# Fitting a helical minibinder to 6-carboxy-5,6,7,8-tetrahydropterin synthase

This site on bacterial 6-carboxy-5,6,7,8-tetrahydropterin synthase poses a problem of mixed chemistry. Small alanines and a leucine lie among histidines, asparagines and acidic residues, mostly on strands and loops. A binder has to cover nonpolar surface while accommodating polar groups that would otherwise bond to water.

Target sequence: MPGIYDICVQDHFAAAHSLRGYDGNCSNLHGHNWVIEAHIRCTKLNQLGMGIDFRDVKGVVKDVLSKLDHTNLNEVAEFGSINPTAENLAKFLYSELSRRLNTEFIKVQKIMVFESPGCGSSYQEI

Starting minibinder, 83 residues: GLSMKEYLRRLKKASKELGEDPEVVVEALVLIIKYVKEGRDIEELASSKEKIEEYLEKYGVEVEDEEEFVKRLQRLLKRVVNQ

Folding the sequences together gives this model.
């Protein structure tokens, strides 16, 4: 009976954004220390009992976040036509991290994005 | 002055060198973006705690220790300008 292991890696970045078309204060440029959680599913362990080395995952996550860190998200190419919401960030990160991390035995399961403590969104594919 | 891209690159470098708190970095980021878009000089903020305080009040930024926050924000902005 095969088991499944889930791994969680957390990181953060500083970025500003505004919501285009929103009628209210959130249409003004403002910033967050964004926190992300990458949830990764592993179906096999290596000889050391690890599904994947946390250092490798953190390195990939940090590299992807470097595109967003210290930016105005509205000026990032991927958000040129869609609002850089926590939801859209989660979907973007899900796609980027899946492309870099997925293997036969490793799958990005879900990405959580928090714009502040207690306010987060997630993206996953079933 | 410097381009938006260059200011943000400098901010990222300065933030890492100083190990500054995320809350301070976020406000510096927003402040730089607003000033550059308005064609204003970041040096103005780096040289005046009063200008930084006016910004915090104008945009309703609430912090626990405003005096210390302004000091750290000014230090970060000075590092950005003086690269």

All structures and outcomes here come from computation, and none was measured in an experiment.

In the starting model, L11, K12 and S15 on the binder's first helix meet target H70. On its second helix, V25 and L29 also reach that histidine, while P22, V26 and L29 lie against the target's strands, and V30, I33 and K34 touch the target's own L29. Each design is compared with its parent, the best design up to that point.

## Design 1: L8F, K12M, K37A

Q: What's the predicted binding outcome of L8F, K12M and K37A?

A: A large reduction. In the parent, binder L8 grazes target H70 and T71, K12 rests on H70, and K37 brushes target N72 and E75. The variant cannot be placed reliably, so neither the added bulk nor the lost charges can be singled out. The starting design remains the parent.

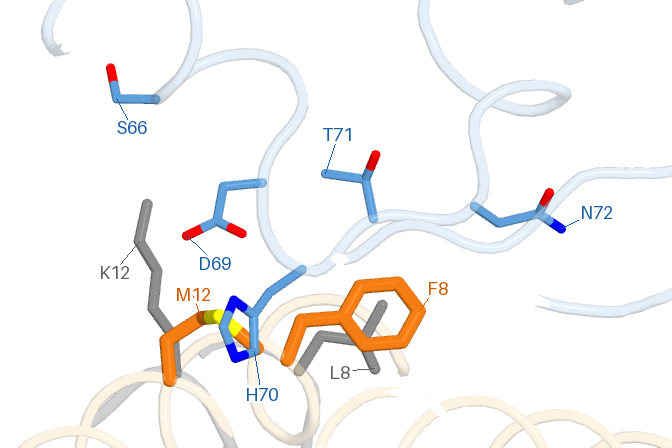
L8F and K12M are laid onto the parent's pose near target D69, H70 and T71, with old side chains gray, new ones orange and target residues blue. Only one of the repeated predictions is pictured each time, with dashes for its possible hydrogen bonds; the description keeps to bonds found in a majority of the models.

## Design 2: K12N, V25M, V30M

Q: What's the computed verdict on K12N, V25M and V30M?

A: Unfavorable: much weaker predicted binding. Binder K12 and V25 originally lie against target H70, and V30 against target L29 and H30. Long methionines may crowd spaces that suit valine, although no dependable arrangement emerges to show this. The mutations are dropped.

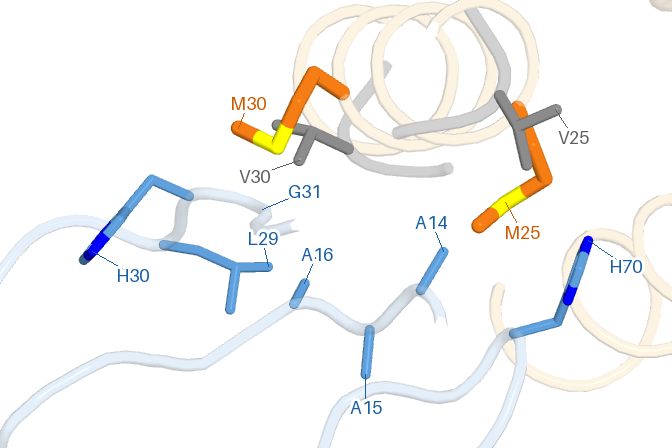
V30M and V25M are shown with target A14, L29, H30 and H70.

## Design 3: L11E

Q: Does L11E strengthen binding to the target?

A: Yes, it is predicted to. On helix 1, leucine's packing against target H70 gives way to a hydrogen bond from glutamate, a natural partner for a histidine ring. Binder P22 also trades its packing on target N33 for a backbone hydrogen bond. These polar contacts plausibly explain the gain in this setting, and the design becomes the parent.

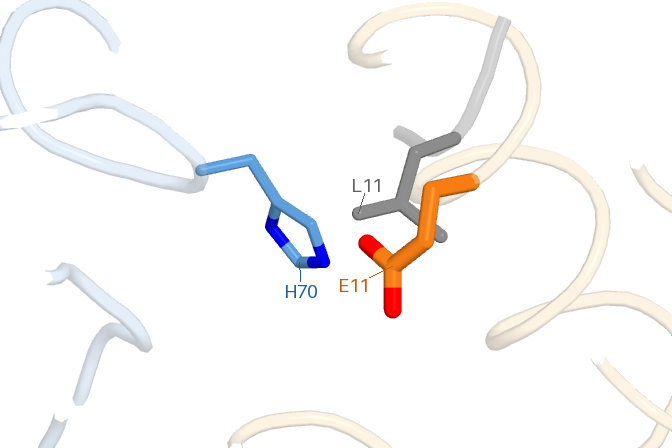
L11E is shown beside target H70.

## Design 4: E11V, L29K, I33L

Q: Do E11V, L29K and I33L favor or disfavor binding?

A: They strongly disfavor it in the prediction. Valine cannot keep binder E11's hydrogen bond to target H70, and I33L reshapes a contact with target L29 and N72. L29K brings a charge to where leucine covers target A15 and H70. Burying that charge could be costly, but the variant's placement is too uncertain to tell. The parent stays.

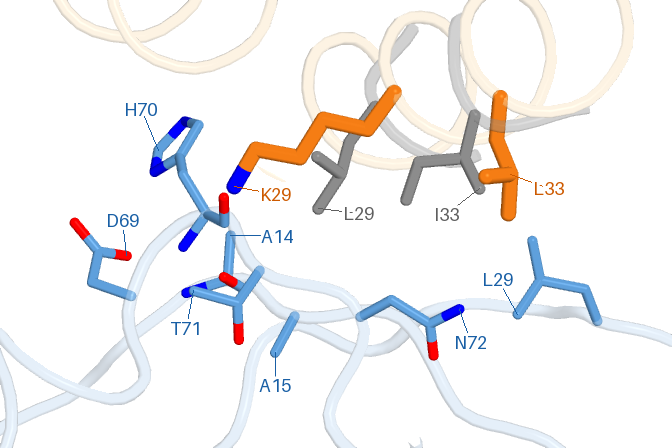
I33L and L29K are overlaid on the parent's pose near target A15, L29, H70 and N72.

## Design 5: L45I

Q: What's L45I likely to do to binding?

A: Likely nothing, as predicted binding is about the same. Position 45 sits on binder helix 3, where neither side chain has a lasting contact with the target. Elsewhere, binder K34 loses a hydrogen bond to the backbone of target L29 at no apparent cost. L45I is not kept.

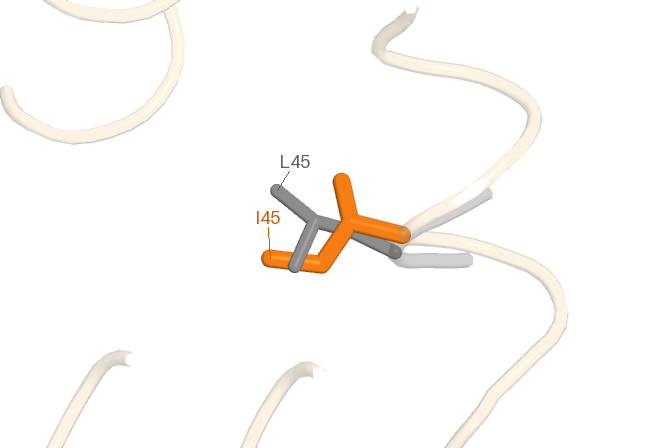
L45I is shown with no target residue near enough to draw.

## Design 6: E11N, E23Q, V26H

Q: Is binding enhanced by E11N, E23Q and V26H?

A: No, predicted binding is greatly diminished. The parent's E11 bonds to target H70, its E23 skims target N33, and its V26 sits against target G31, H32 and N33. A polar ring may fit that strand poorly, though there is no trustworthy model of the new contacts. The parent is unchanged.

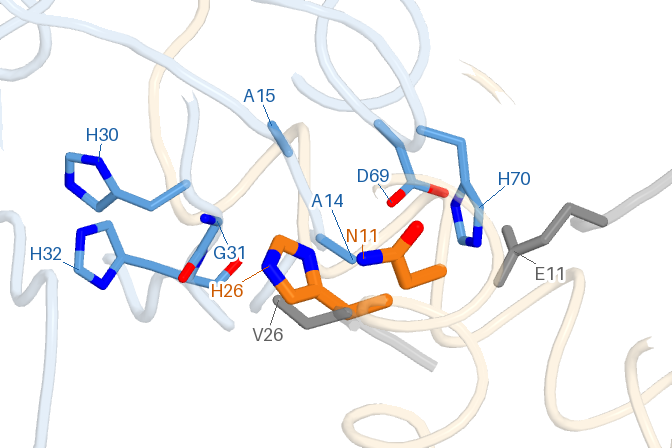
V26H and E11N are laid onto the parent's pose beside target G31, H32 and H70.

## Design 7: M4E, V25N, I33V

Q: What's the modelled binding outcome of M4E, V25N and I33V?

A: An improvement. Binder M4 has no stable contact, whereas E4 lies against target N72 and hydrogen-bonds to it, despite the nearby negative charge of target E75. On helix 2, N25 turns valine's light touch on target A14 and H70 into a hydrogen bond to H70. The smaller V33 preserves the packing on target L29 and N72.

Elsewhere, binder L8 settles against target T71 and binder L29 against target A14. Binder K12 swaps a salt bridge with target D69 for a bond to the backbone of S66, and binder K34 loses its bond to the target backbone. The new hydrogen bonds may help, but no mutation is tested alone. All three pass into the new parent.

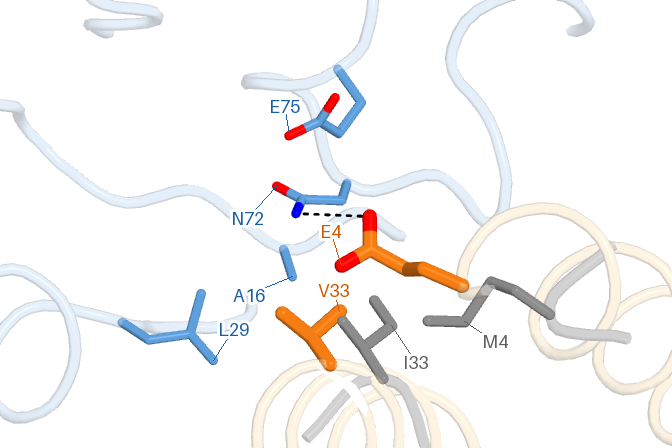
I33V and M4E are shown with target A16, L29, N72 and E75.

## Design 8: E4A, K12N, V30L

Q: What's the binding verdict on E4A, K12N and V30L?

A: Unfavorable: binding is computed to be far weaker. Alanine lacks the group that bonds binder E4 to target N72. Asparagine may fall short of K12's partners, target S66 and H70, and leucine adds bulk where V30 meets target L29 and H30. Without a credible bound structure, these remain possibilities. None of the mutations is kept.

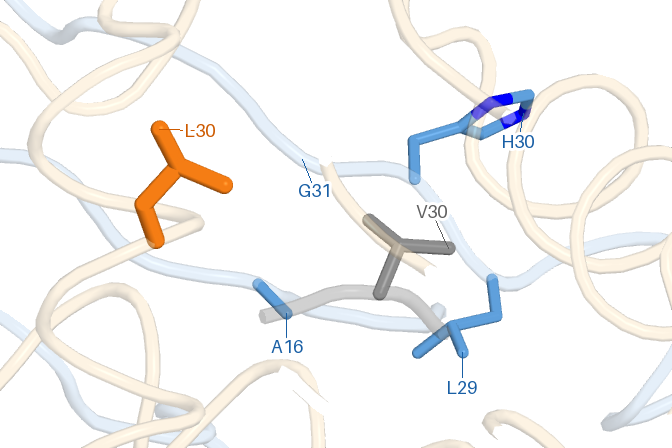
V30L is superimposed on the parent's pose near target A16, L29, H30 and G31.

## Design 9: E4D, N25S, K34D

Q: Do E4D, N25S and K34D strengthen binding?

A: No, predicted binding gets much weaker. E4D and N25S shorten the side chains that hydrogen-bond to target N72 and H70, respectively. K34D puts a short acid where a long lysine leans on target L29. Lost reach is a reasonable guess, but the complex is not modelled with confidence. The parent stands.

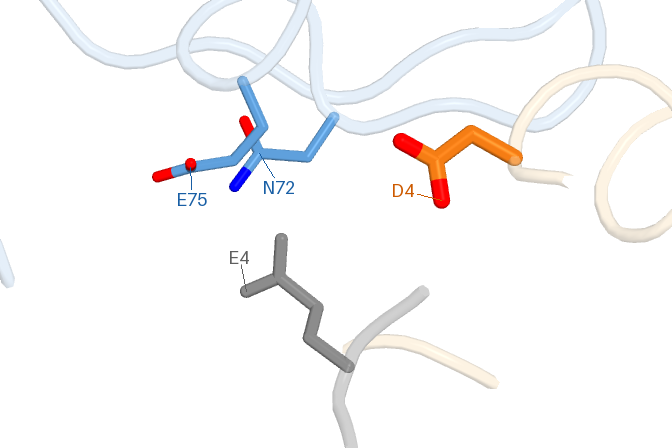
E4D is laid onto the parent's pose beside target N72 and E75.

## Design 10: E11L, K49E, R75K

Q: Do E11L, K49E and R75K favor or disfavor binding?

A: They favor it in the prediction. Binder position 11 returns to leucine, exchanging its hydrogen bond to target H70 for packing. Positions 49 and 75, on binder helices 4 and 5, have no persistent target contact before or after.

Binder L8 now rests on target H70, binder L29 reaches target A16, and K12 regains its salt bridge with target D69. The bonds from binder E4 to target N72 and from K12 to target S66 disappear, as does V26's contact with target N33. With binder N25 now bonding to H70, glutamate at 11 may be dispensable, although the distant mutations could also contribute. This design becomes the parent.

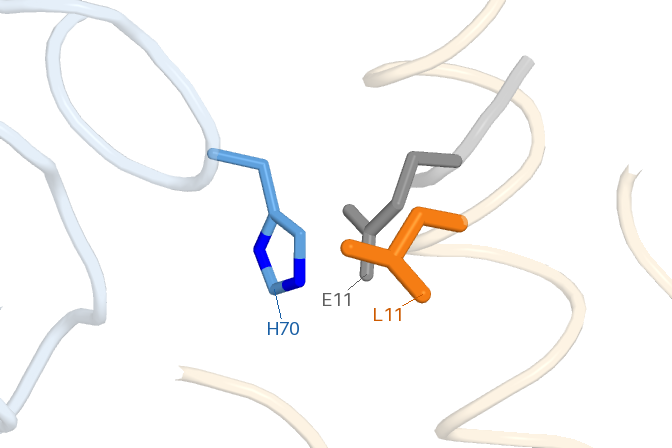
E11L is shown next to target H70.

## Design 11: L8S

Q: What's L8S expected to do to binding?

A: Likely diminish it. On helix 1, leucine covers target H70 and T71. Serine still touches H70 and adds a hydrogen bond to its backbone, but gives up T71. Binder L29 also loses target A14 and A16, while binder V30 gains target L29. The new contacts apparently do not repay the lost packing, so L8 stays.

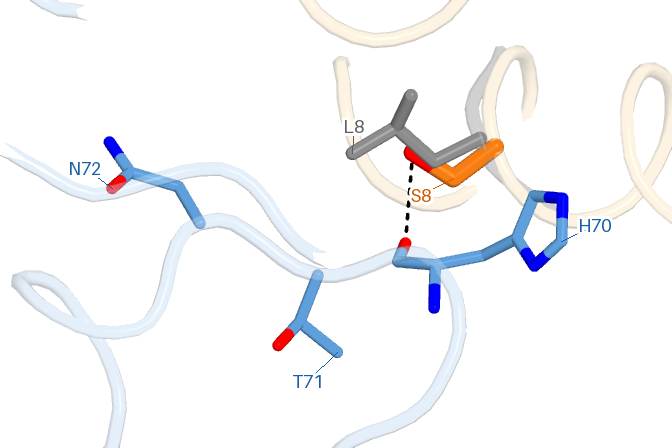
L8S is shown with target H70, T71 and N72.

## Design 12: L11K, K12R, L29V

Q: Is binding enhanced by L11K, K12R and L29V?

A: No, it is predicted to fall sharply. All three parent residues touch target H70. Binder K12 also pairs with target D69, and binder L29 spans target A14, A15 and A16. Valine may underfill that nonpolar patch, and extra positive charge may not suit the histidine, but the new contacts cannot be assigned reliably. The parent is retained.

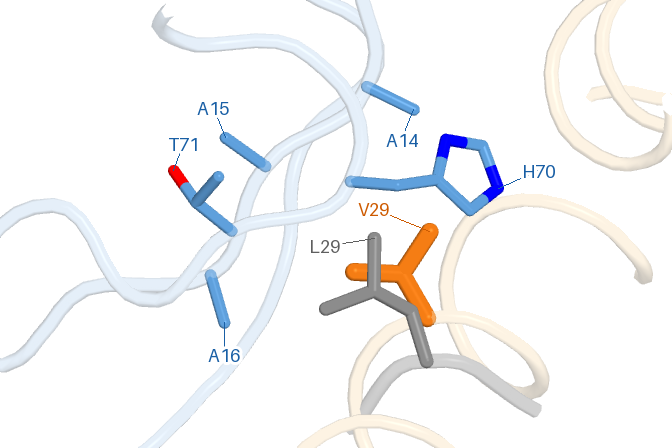
L29V is shown with target A14, A15, A16 and H70.

## Design 13: L8V

Q: What's the predicted binding outcome of L8V?

A: A reduction. Valine keeps leucine's contact with target H70 but misses T71. Binder K12 loses its salt bridge with target D69, and binder L29 again loses target A14 and A16. Taken with L8S, this suggests that position 8 needs leucine's reach and that being nonpolar is not enough. The parent keeps L8.

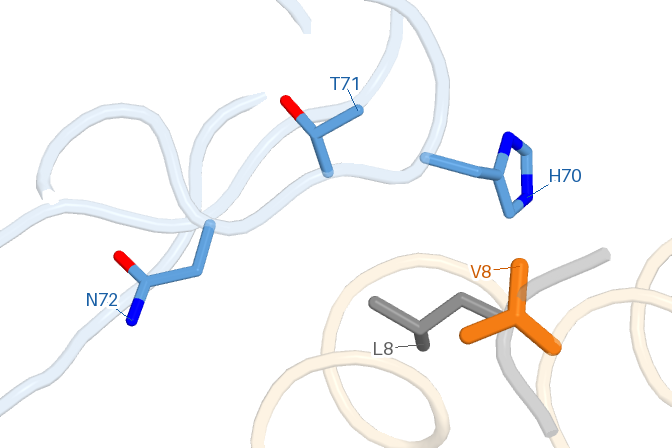
L8V is shown beside target H70, T71 and N72.

## Design 14: K12Q, V26L, D65G

Q: What's the binding verdict on K12Q, V26L and D65G?

A: Indifferent: no real change is predicted. Binder Q12 still lies against target H70 and replaces the salt bridge to D69 with a hydrogen bond. Binder L26 keeps target G31 and H32 and adds N33. Position 65, in a binder loop, has no regular target contact either way. The mutations may each be tolerated or may offset one another, and they are not carried forward.

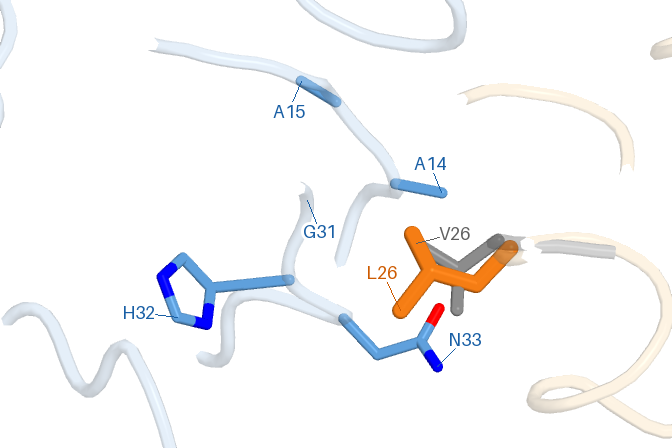
V26L is shown with target G31, H32 and N33.

## Design 15: K12N, N25V, V30L

Q: Do K12N, N25V and V30L strengthen binding?

A: No, modelled binding is far weaker. Valine cannot make binder N25's hydrogen bond to target H70, K12N removes the charge that pairs with target D69, and V30L enlarges the residue facing target H30. Any of these could matter, and no convincing pose is available to separate them. The parent stays.

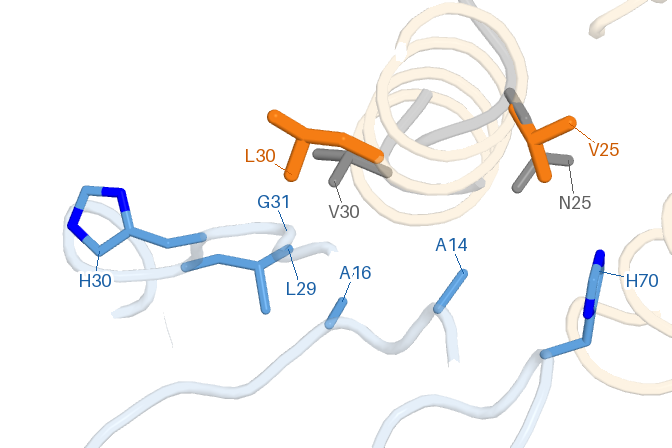
V30L and N25V are shown near target L29, H30, G31 and H70.

## Design 16: E4P, N25E, V33I

Q: Do E4P, N25E and V33I favor or disfavor binding?

A: They are computed to disfavor it heavily. Binder P4 makes no consistent contact but removes an acid near target E75. Binder E25 still bonds to target H70, I33 still meets target L29 and N72, and V26 gains target N33. These contacts do not explain the loss. Proline might disturb helix 1, or a charge at 25 might be costly to bury. The mutations are dropped.

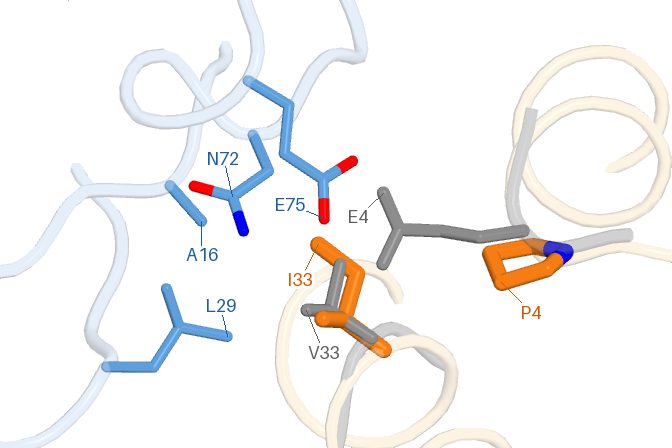
V33I and E4P are shown with target A16, L29, N72 and E75.

## Design 17: P22L, E23Q, V33H

Q: What are P22L, E23Q and V33H expected to do to binding?

A: Likely diminish it greatly. In the parent, E23 and the backbone of P22 hydrogen-bond to target N33, while binder V33 nestles against target L29 and N72. Replacing proline could alter the start of helix 2, and histidine could be too bulky, though how this variant sits is unresolved. The parent is unchanged.

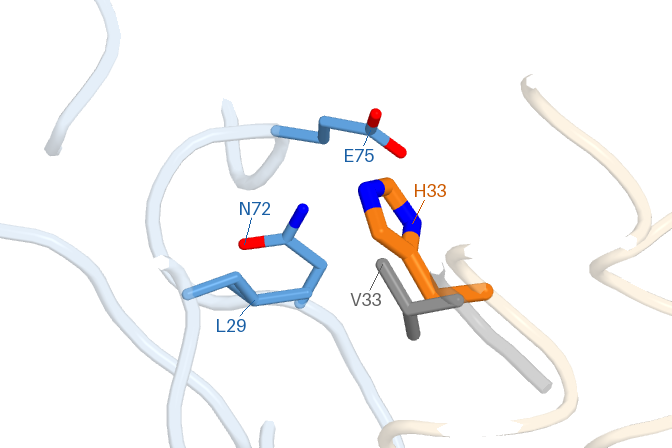
V33H is shown beside target L29, N72 and E75.

## Design 18: L8R, L29M, V30A

Q: Is binding enhanced by L8R, L29M and V30A?

A: No, predicted binding is much diminished. L8R puts a charge where leucine covers target H70 and T71. L29M offers a more flexible chain to target A14–A16 and H70, and V30A trims the residue touching target H30. Poorer nonpolar packing is a plausible cause, with no reliable structure to confirm it. The parent stands.

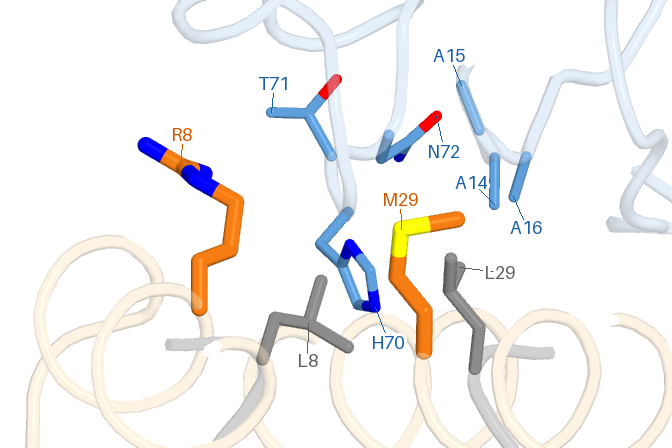
L29M and L8R are shown with target A14, A15, A16, H70 and T71.

## Design 19: E4N, L8A, L29A

Q: What's the computed binding outcome of E4N, L8A and L29A?

A: A large reduction. E4N removes a like charge near target E75, but alanines probably cannot replace the leucines that cover target H70, T71 and A14–A16. That reading rests on the parent's contacts, since the variant has no well-defined placement. The mutations are not kept.

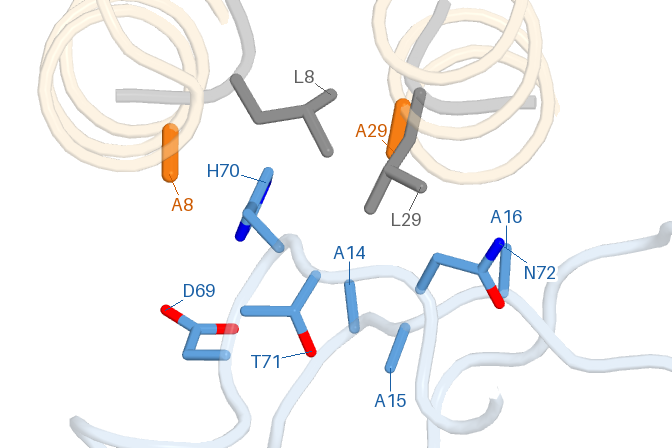
L29A and L8A are shown near target A14, A15, A16, H70 and T71.

## What this target wants from a binder

Design 10 is the best overall, with a confidently modelled interface and far better predicted binding than the start. It carries M4E, V25N, I33V, K49E and R75K, with position 11 back at leucine.

Its sequence: GLSEKEYLRRLKKASKELGEDPEVNVEALVLIVKYVKEGRDIEELASSEEKIEEYLEKYGVEVEDEEEFVKRLQKLLKRVVNQ

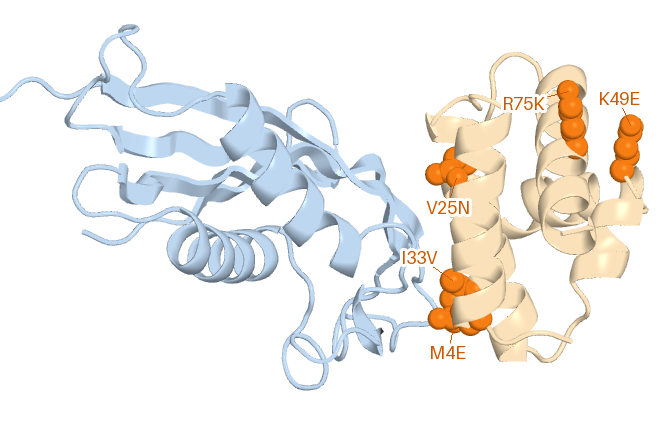
The whole final complex is shown with the target pale blue, the binder pale orange and the side chains that differ from the start as orange spheres.

The predictions favor surrounding target H70 with binder L8, L11, K12 and L29, plus a hydrogen bond from neutral N25. The evidence is clearest for leucine at 8, where serine and valine each weaken predicted binding on their own. Position 11 can use leucine or glutamate, apparently depending on its neighbors. Position 12 seems to suit lysine, or perhaps glutamine, reaching target D69.

Along helix 2, the favored arrangement has binder P22 and E23 bonding to target N33, valine or leucine at 26 against target G31 and H32, and leucine at 29 across the target's alanines. Compact valines at binder 30 and 33 meet target H30, L29 and N72, with binder K34 also resting on target L29.

The predictions argue against shortening binder L8. More tentatively, because these mutations come only in combinations, they argue against replacing binder L29, resizing V30, or introducing asparagine at 12, histidine at 26 or 33, proline at 4 or an acid at 25. Overall, they favor closely fitted nonpolar side chains, with hydrogen bonds added where that packing is preserved.